# Designing a minibinder for a Desulfobacterales potassium transporter

This site asks a binder to cover nonpolar and aromatic side chains while also satisfying the polar groups among them, including exposed backbone and a few charges. The target is a potassium transporter from Desulfobacterales, possibly just one domain of it, and the binder is a helical miniprotein of 66 residues. Every structure and outcome described here comes from computational prediction, and none is measured.

Target sequence: MVFWILGGGRFGSIAARRLRKREPDAHITIVDSDPEVFCESKEQVDTVVEEGIAFLERNLDDKSRPDWIVATIPVHVAFEWICSTLSDHEVLPLPVPENLFLLLPNSMWGKKGELYVSQADFLCPDNCPEPFDKCFVTGKPRKTEMYRGLEQLKLPEYRSIVIRSHQLAPGVGGYPPSALLSARKEIAEKEGRVLVSTACRCQGVVHACEIRKKV

Starting binder: MSFNGDFSQFEQYGSLGEQLEALRKLYAQIVAIADSGDDSDEARERYDRLMKEYEDLLFYVFPGVQ

Each candidate is made from the baseline, the best design so far, and compared with it. Replacements are always in the binder.

## The aromatic patch and the second helix

Phe59Tyr is computed to be neutral, so the starting design remains the baseline. On the binder's third helix, either ring lies against target Phe11, Thr72, Ile73 and Pro74. Tyrosine adds a hydrogen bond to the Thr72 backbone, which may only repay the cost of taking its hydroxyl out of water.

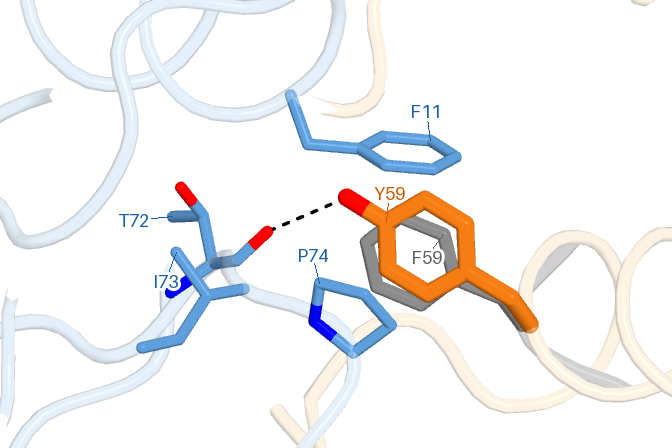
Phe59Tyr beside target Phe11, Thr72, Ile73 and Pro74, with the old side chain gray, the new one orange and target residues blue. The close-ups each come from a single predicted structure, whose polar contacts are dashed; the text follows the consensus of the predictions, so the two can differ.

Leu20Arg is computed to be strongly unfavorable. From the second helix, the leucine rests against target Asn106 and Met108, whereas the arginine variant cannot be placed reliably on the target. A long, charged side chain probably fits poorly where a compact hydrocarbon meets methionine.

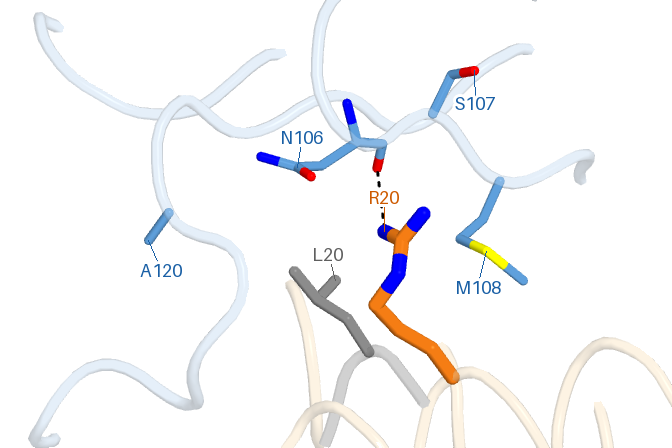
Leu20Arg with target Asn106, Ser107, Met108 and Ala120.

For Phe7Leu, in the N-terminal loop, the computed effect is negligible. Phenylalanine touches target Arg10 and Phe11, and leucine keeps only Phe11. The aromatic ring and its contact with the arginine seem dispensable.

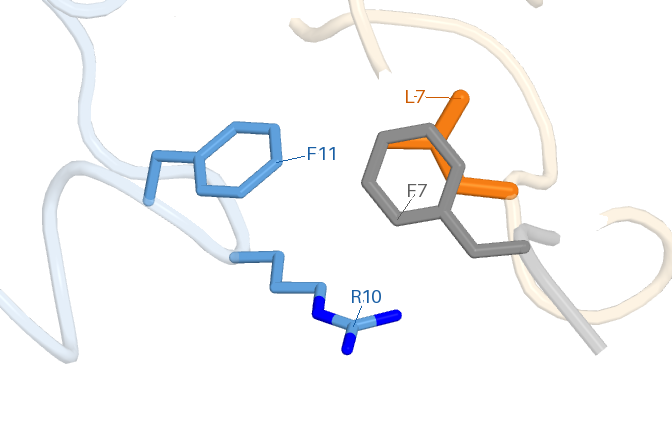
Phe7Leu next to target Arg10 and Phe11.

## The chain ends and the helical face

Gln66Asn, at the C-terminus, also comes out neutral. Glutamine only grazes the target around Pro74 and Val75, and the shorter amide finds no lasting partner, so there is little to lose. Binder Met1 also slips off target Val75, at no evident cost.

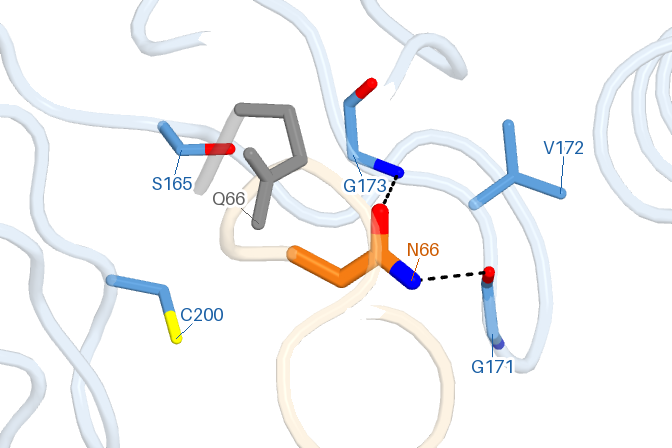
Gln66Asn near target Ser165, Gly171, Val172, Gly173 and Cys200, with the old binder superimposed on the new pose.

Leu58Val is computed to be unfavorable. Both side chains reach target Tyr116 from the third helix, but valine is shorter and its β-branching suits a helix less well, which may disturb the fit. Binder Met1 loses its backbone hydrogen bond to target Ser33, and binder Phe62 leaves target Ser118. New contacts from binder Leu16 and Gln19 to target Phe122 and Leu123 do not compensate.

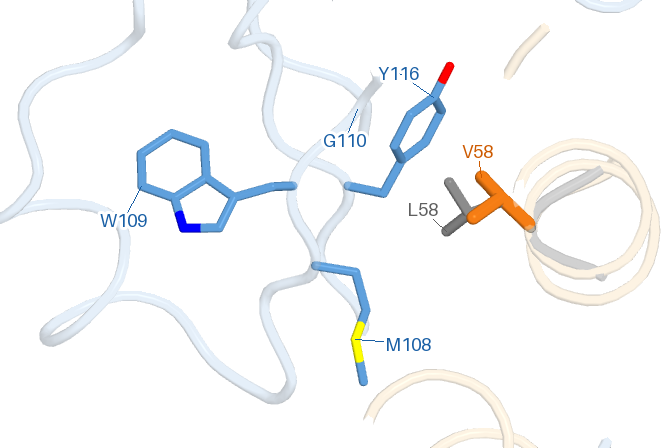
Leu58Val with target Met108, Trp109, Gly110 and Tyr116.

Together, Ser2Asn, Phe7Asp and Ser15Met are computed to be strongly unfavorable. These loop positions give up, respectively, a hydrogen bond to target Asp32, contact with Arg10 and Phe11, and contact with Leu123. The binder shifts, and its N-terminus releases target Ser33, Pro74 and Val75. Putting a carboxylate where a ring covered target Phe11 is a plausible cause, although the three effects cannot be separated.

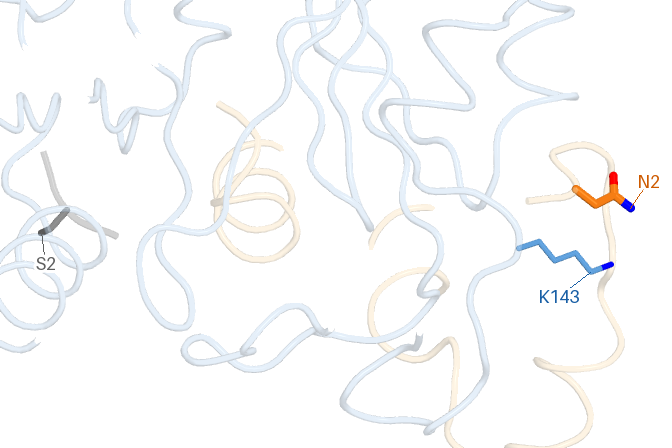
Ser2Asn near target Lys143, with the old binder superimposed on the new pose.

The combination of Tyr54Val, Glu55Ile and Gln66Tyr is computed to be highly unfavorable, leaving no dependable model of the complex. In the baseline's third helix, Tyr54 hydrogen-bonds to the backbone of target Trp109 and Glu55 lies against target Lys111, while the terminal Gln66 is only loosely engaged. The helix replacements remove a hydroxyl and a negative charge near lysine, and either loss could matter.

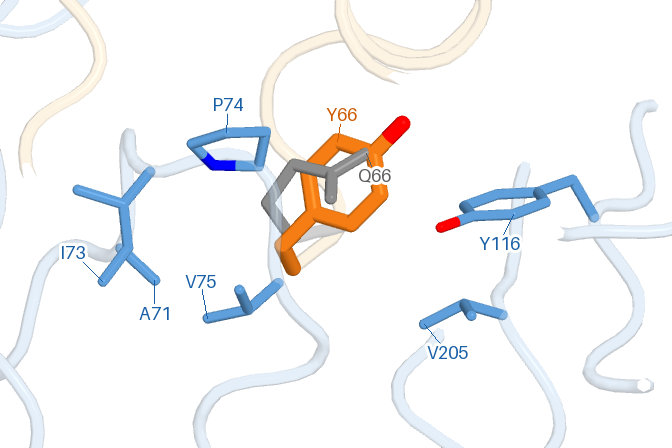
Gln66Tyr with target Ala71, Ile73, Pro74, Val75, Tyr116 and Val205.

On its own, Tyr54Ala is computed to be strongly unfavorable, again without a reliable docking arrangement. Alanine can neither reach the backbone of target Trp109 nor donate a side-chain hydrogen bond. The same is true of valine, so losing this tyrosine could be enough to explain the previous result.

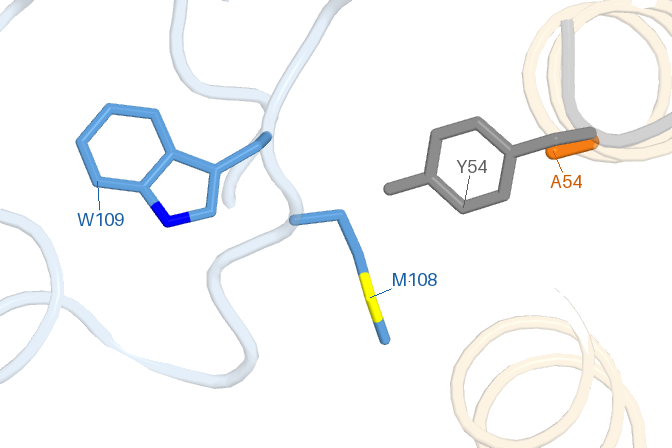
Tyr54Ala beside target Met108 and Trp109, with the variant superimposed on the earlier design's pose.

Phe62Tyr, at the end of the third helix, is computed to be unfavorable. The ring keeps target Tyr116, Val117, Ser118 and Gln203 as neighbors, and the hydroxyl bonds to the backbone of target Asn106. Farther away, binder Asn4 meets target Val37, but binder Met1 loses its bond to target Ser33. Accommodating the hydroxyl may cost more than its hydrogen bond returns.

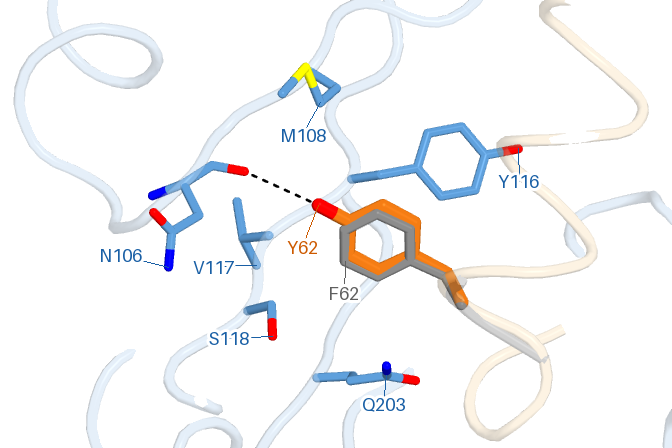
Phe62Tyr among target Asn106, Met108, Tyr116, Val117, Ser118 and Gln203.

With Tyr27Gly, the computed outcome is strongly unfavorable. The tyrosine leans from the second helix onto target Trp109, and without it the binder has no well-defined placement. Glycine removes the aromatic contact and tends to loosen helices, so both interface and fold may suffer. The baseline is still the starting design.

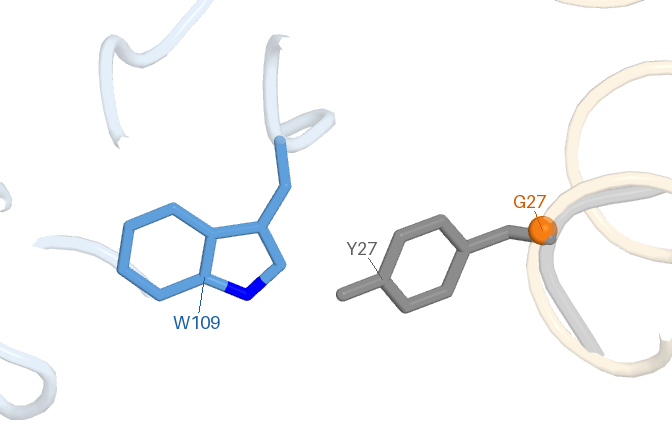
Tyr27Gly beside target Trp109, with the variant superimposed on the earlier design's pose.

## The C-terminal tail

Pro63Val is computed to be favorable and becomes the baseline. Just past the third helix, valine touches target Phe11 as proline did, while binder Val65 trades target Val205 for Cys200. Removing proline's backbone constraint may let the tail settle better while keeping a nonpolar group against the target's ring.

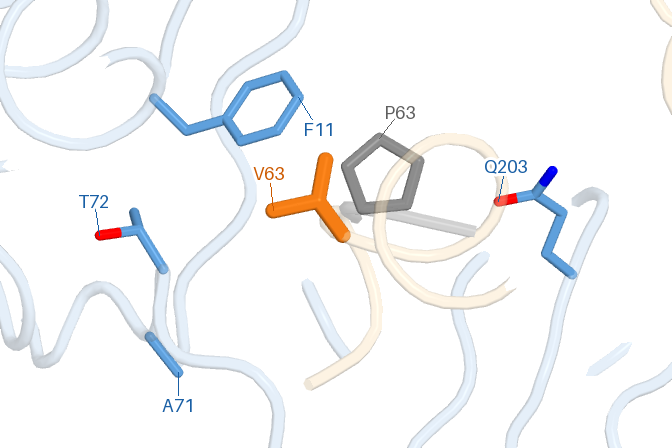
Pro63Val with target Phe11, Ala71, Thr72 and Gln203.

Phe3Asp, Gly64Asp and Gln66Met are jointly computed to be favorable, and all three enter the baseline. Near the N-terminus, a ring on target Pro74 gives way to an aspartate that only skims Gly9, Arg10, Asp32 and Pro74. In the tail, Asp64 retains the backbone hydrogen bond to target Ser165 and adds contact with Gly171, while binder Val63 reaches target Thr72.

Gln66, which in the Val63 design forms a backbone-to-backbone hydrogen bond with target Val77, becomes a methionine lying across target Pro74 and Val75. A flexible, nonpolar side chain suits that surface, but no single replacement can take the credit.

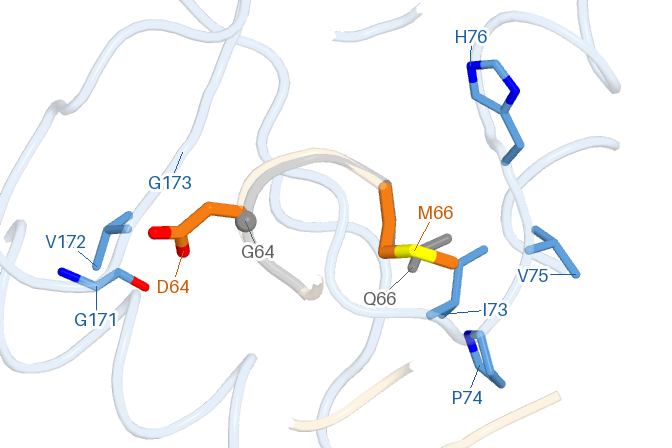
Gln66Met and Gly64Asp with target Ile73, Pro74, Val75, His76, Gly171, Val172 and Gly173.

Asp3Tyr, Val63Ala and Asp64Thr together make no appreciable computed difference and are not kept. Tyrosine restores a ring on target Pro74, alanine keeps Phe11 but loses Thr72, and threonine preserves the contacts with Ser165 and Gly171. Small gains elsewhere, including binder Leu58 reaching target Met108, may offset losses, or these positions may simply be tolerant.

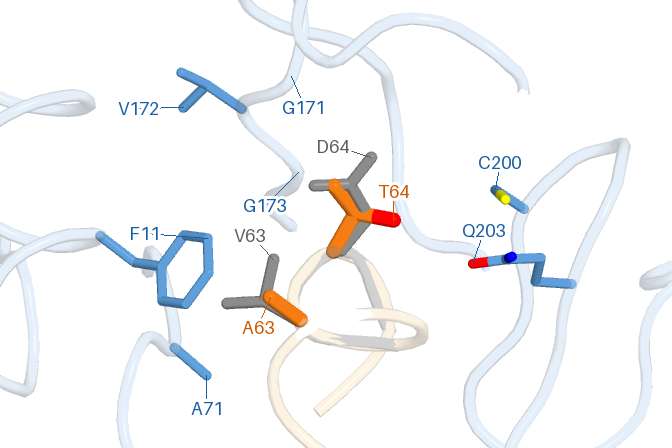
Asp64Thr and Val63Ala with target Phe11, Ala71, Gly171, Val172, Gly173, Cys200 and Gln203.

## The helices and their flanking loops

Met51Trp is computed to be neutral, and the baseline stands. Methionine has no persistent target partner from this part of the third helix, whereas tryptophan reaches target Gly110 and Lys111. Binder Val63 meanwhile loses target Thr72. The added surface at this edge apparently brings no net benefit.

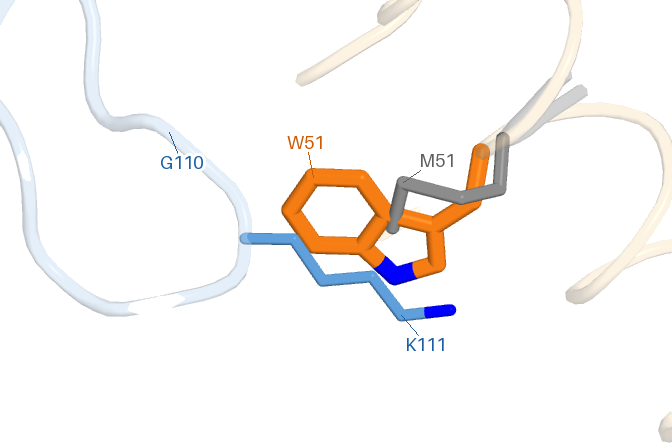
Met51Trp beside target Gly110 and Lys111.

Ser15Thr likewise leaves the computed outcome unchanged. Although this loop serine touches target Leu123 in the starting design, it has no regular partner in the present baseline. Neither does threonine, whose extra methyl group probably faces solvent.

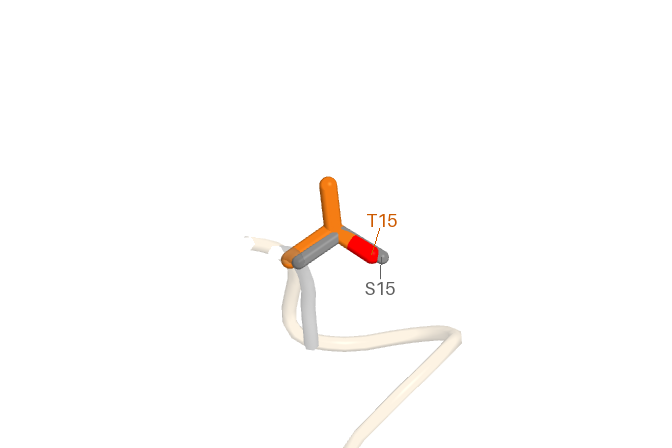
Ser15Thr, with no target residue close enough to be drawn.

Combining Glu11Tyr, Leu20Asp and Leu58His is computed to be strongly unfavorable, and no trustworthy complex emerges. In the baseline, Glu11 on the binder's first helix forms a salt bridge with target Arg10, Leu20 contacts target Asn106, Met108 and Ser118, and Leu58 meets target Tyr116. The candidate removes that charge pair and makes both leucine positions polar. Blame cannot be apportioned, but the earlier arginine result makes a charge at position 20 suspect.

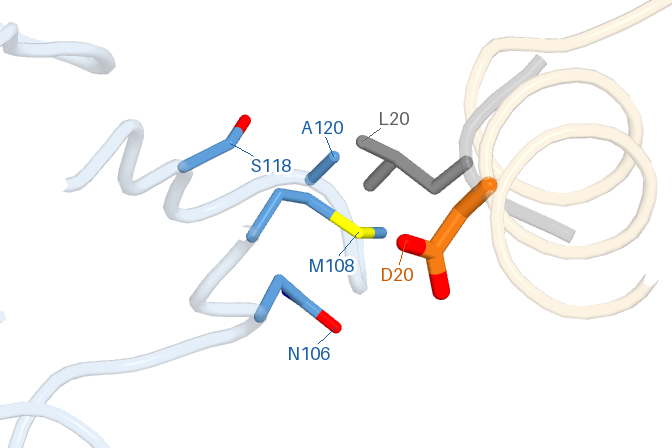
Leu20Asp with target Asn106, Met108, Ser118 and Ala120, the variant superimposed on the earlier design's pose.

The reversion Asp64Gly is computed to be neutral, so aspartate stays. Glycine loses target Gly171 but keeps the backbone hydrogen bond to Ser165, while binder Asp3 gains a bond to the backbone of target Gly9. This suggests that the aspartate at position 64 contributed little to the earlier joint improvement.

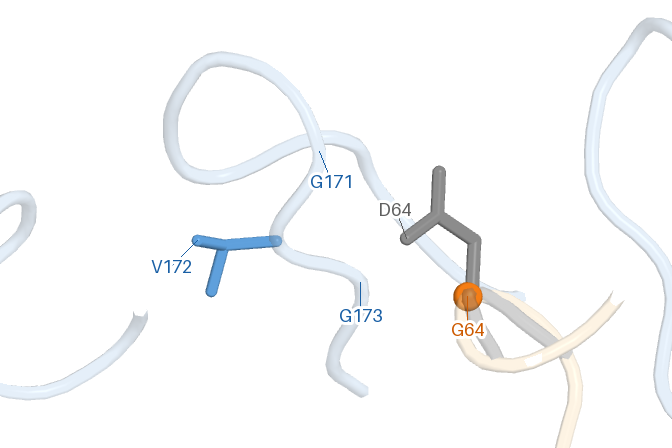
Asp64Gly near target Gly171, Val172 and Gly173.

Ser2Asn, Met51Trp and Tyr60Trp are computed to be neutral as a group and are not adopted. Position 2 stays loosely associated with target Asp32 and Asp34, and Trp51 again reaches target Gly110 and Lys111. On the third helix, Trp60 adds target Arg10 to tyrosine's contact with Phe11, and binder Asp3 bonds to the backbone of target Gly9 and Arg10. The contacts do not explain why these additions bring no gain.

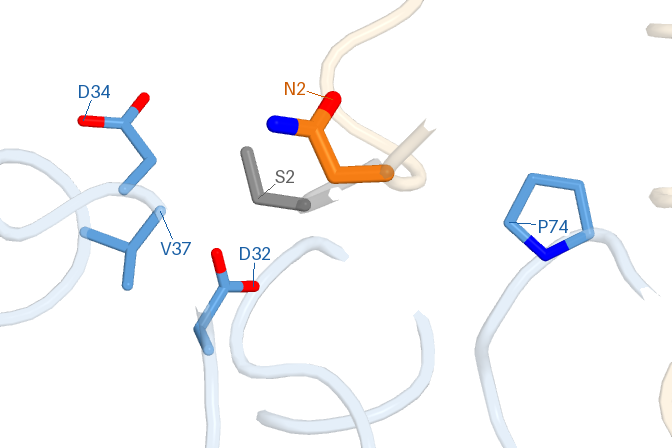
Ser2Asn near target Asp32, Asp34, Val37 and Pro74.

## The whole interface

The best design carries Phe3Asp, Pro63Val, Gly64Asp and Gln66Met. It is computed to be far more favorable than the start, with a confidently modelled interface.

Final binder: MSDNGDFSQFEQYGSLGEQLEALRKLYAQIVAIADSGDDSDEARERYDRLMKEYEDLLFYVFVDVM

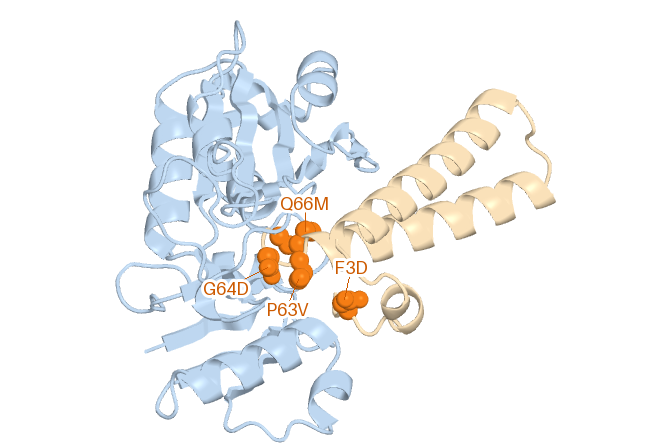
The final complex, with the target pale blue, the binder pale orange and the side chains that differ from the start as orange spheres.

The predictions favor preserving the helical face that covers target Asn106 to Ser118. That means a nonpolar Leu20 against target Met108, an aromatic Tyr27 on Trp109, the Tyr54 hydroxyl reaching the Trp109 backbone, leucine over valine at position 58, and phenylalanine over tyrosine at 62. Around target Phe11, binder position 59 accepts phenylalanine or tyrosine, and position 7 accepts phenylalanine or leucine. The salt bridge from binder Glu11 to target Arg10 is part of the modelled interface, though it is never tested alone.

In the tail, the predictions favor valine over proline at position 63 and allow several side chains at 64, where the backbone bonds to target Ser165. Binder Val65 sits by target Cys200, and a nonpolar Met66 over target Pro74 and Val75 is supported as part of a combination. They argue against putting a charge at position 20, stripping the rings from 27 or 54, and assuming that an extra hydrogen bond or a larger side chain will improve predicted binding.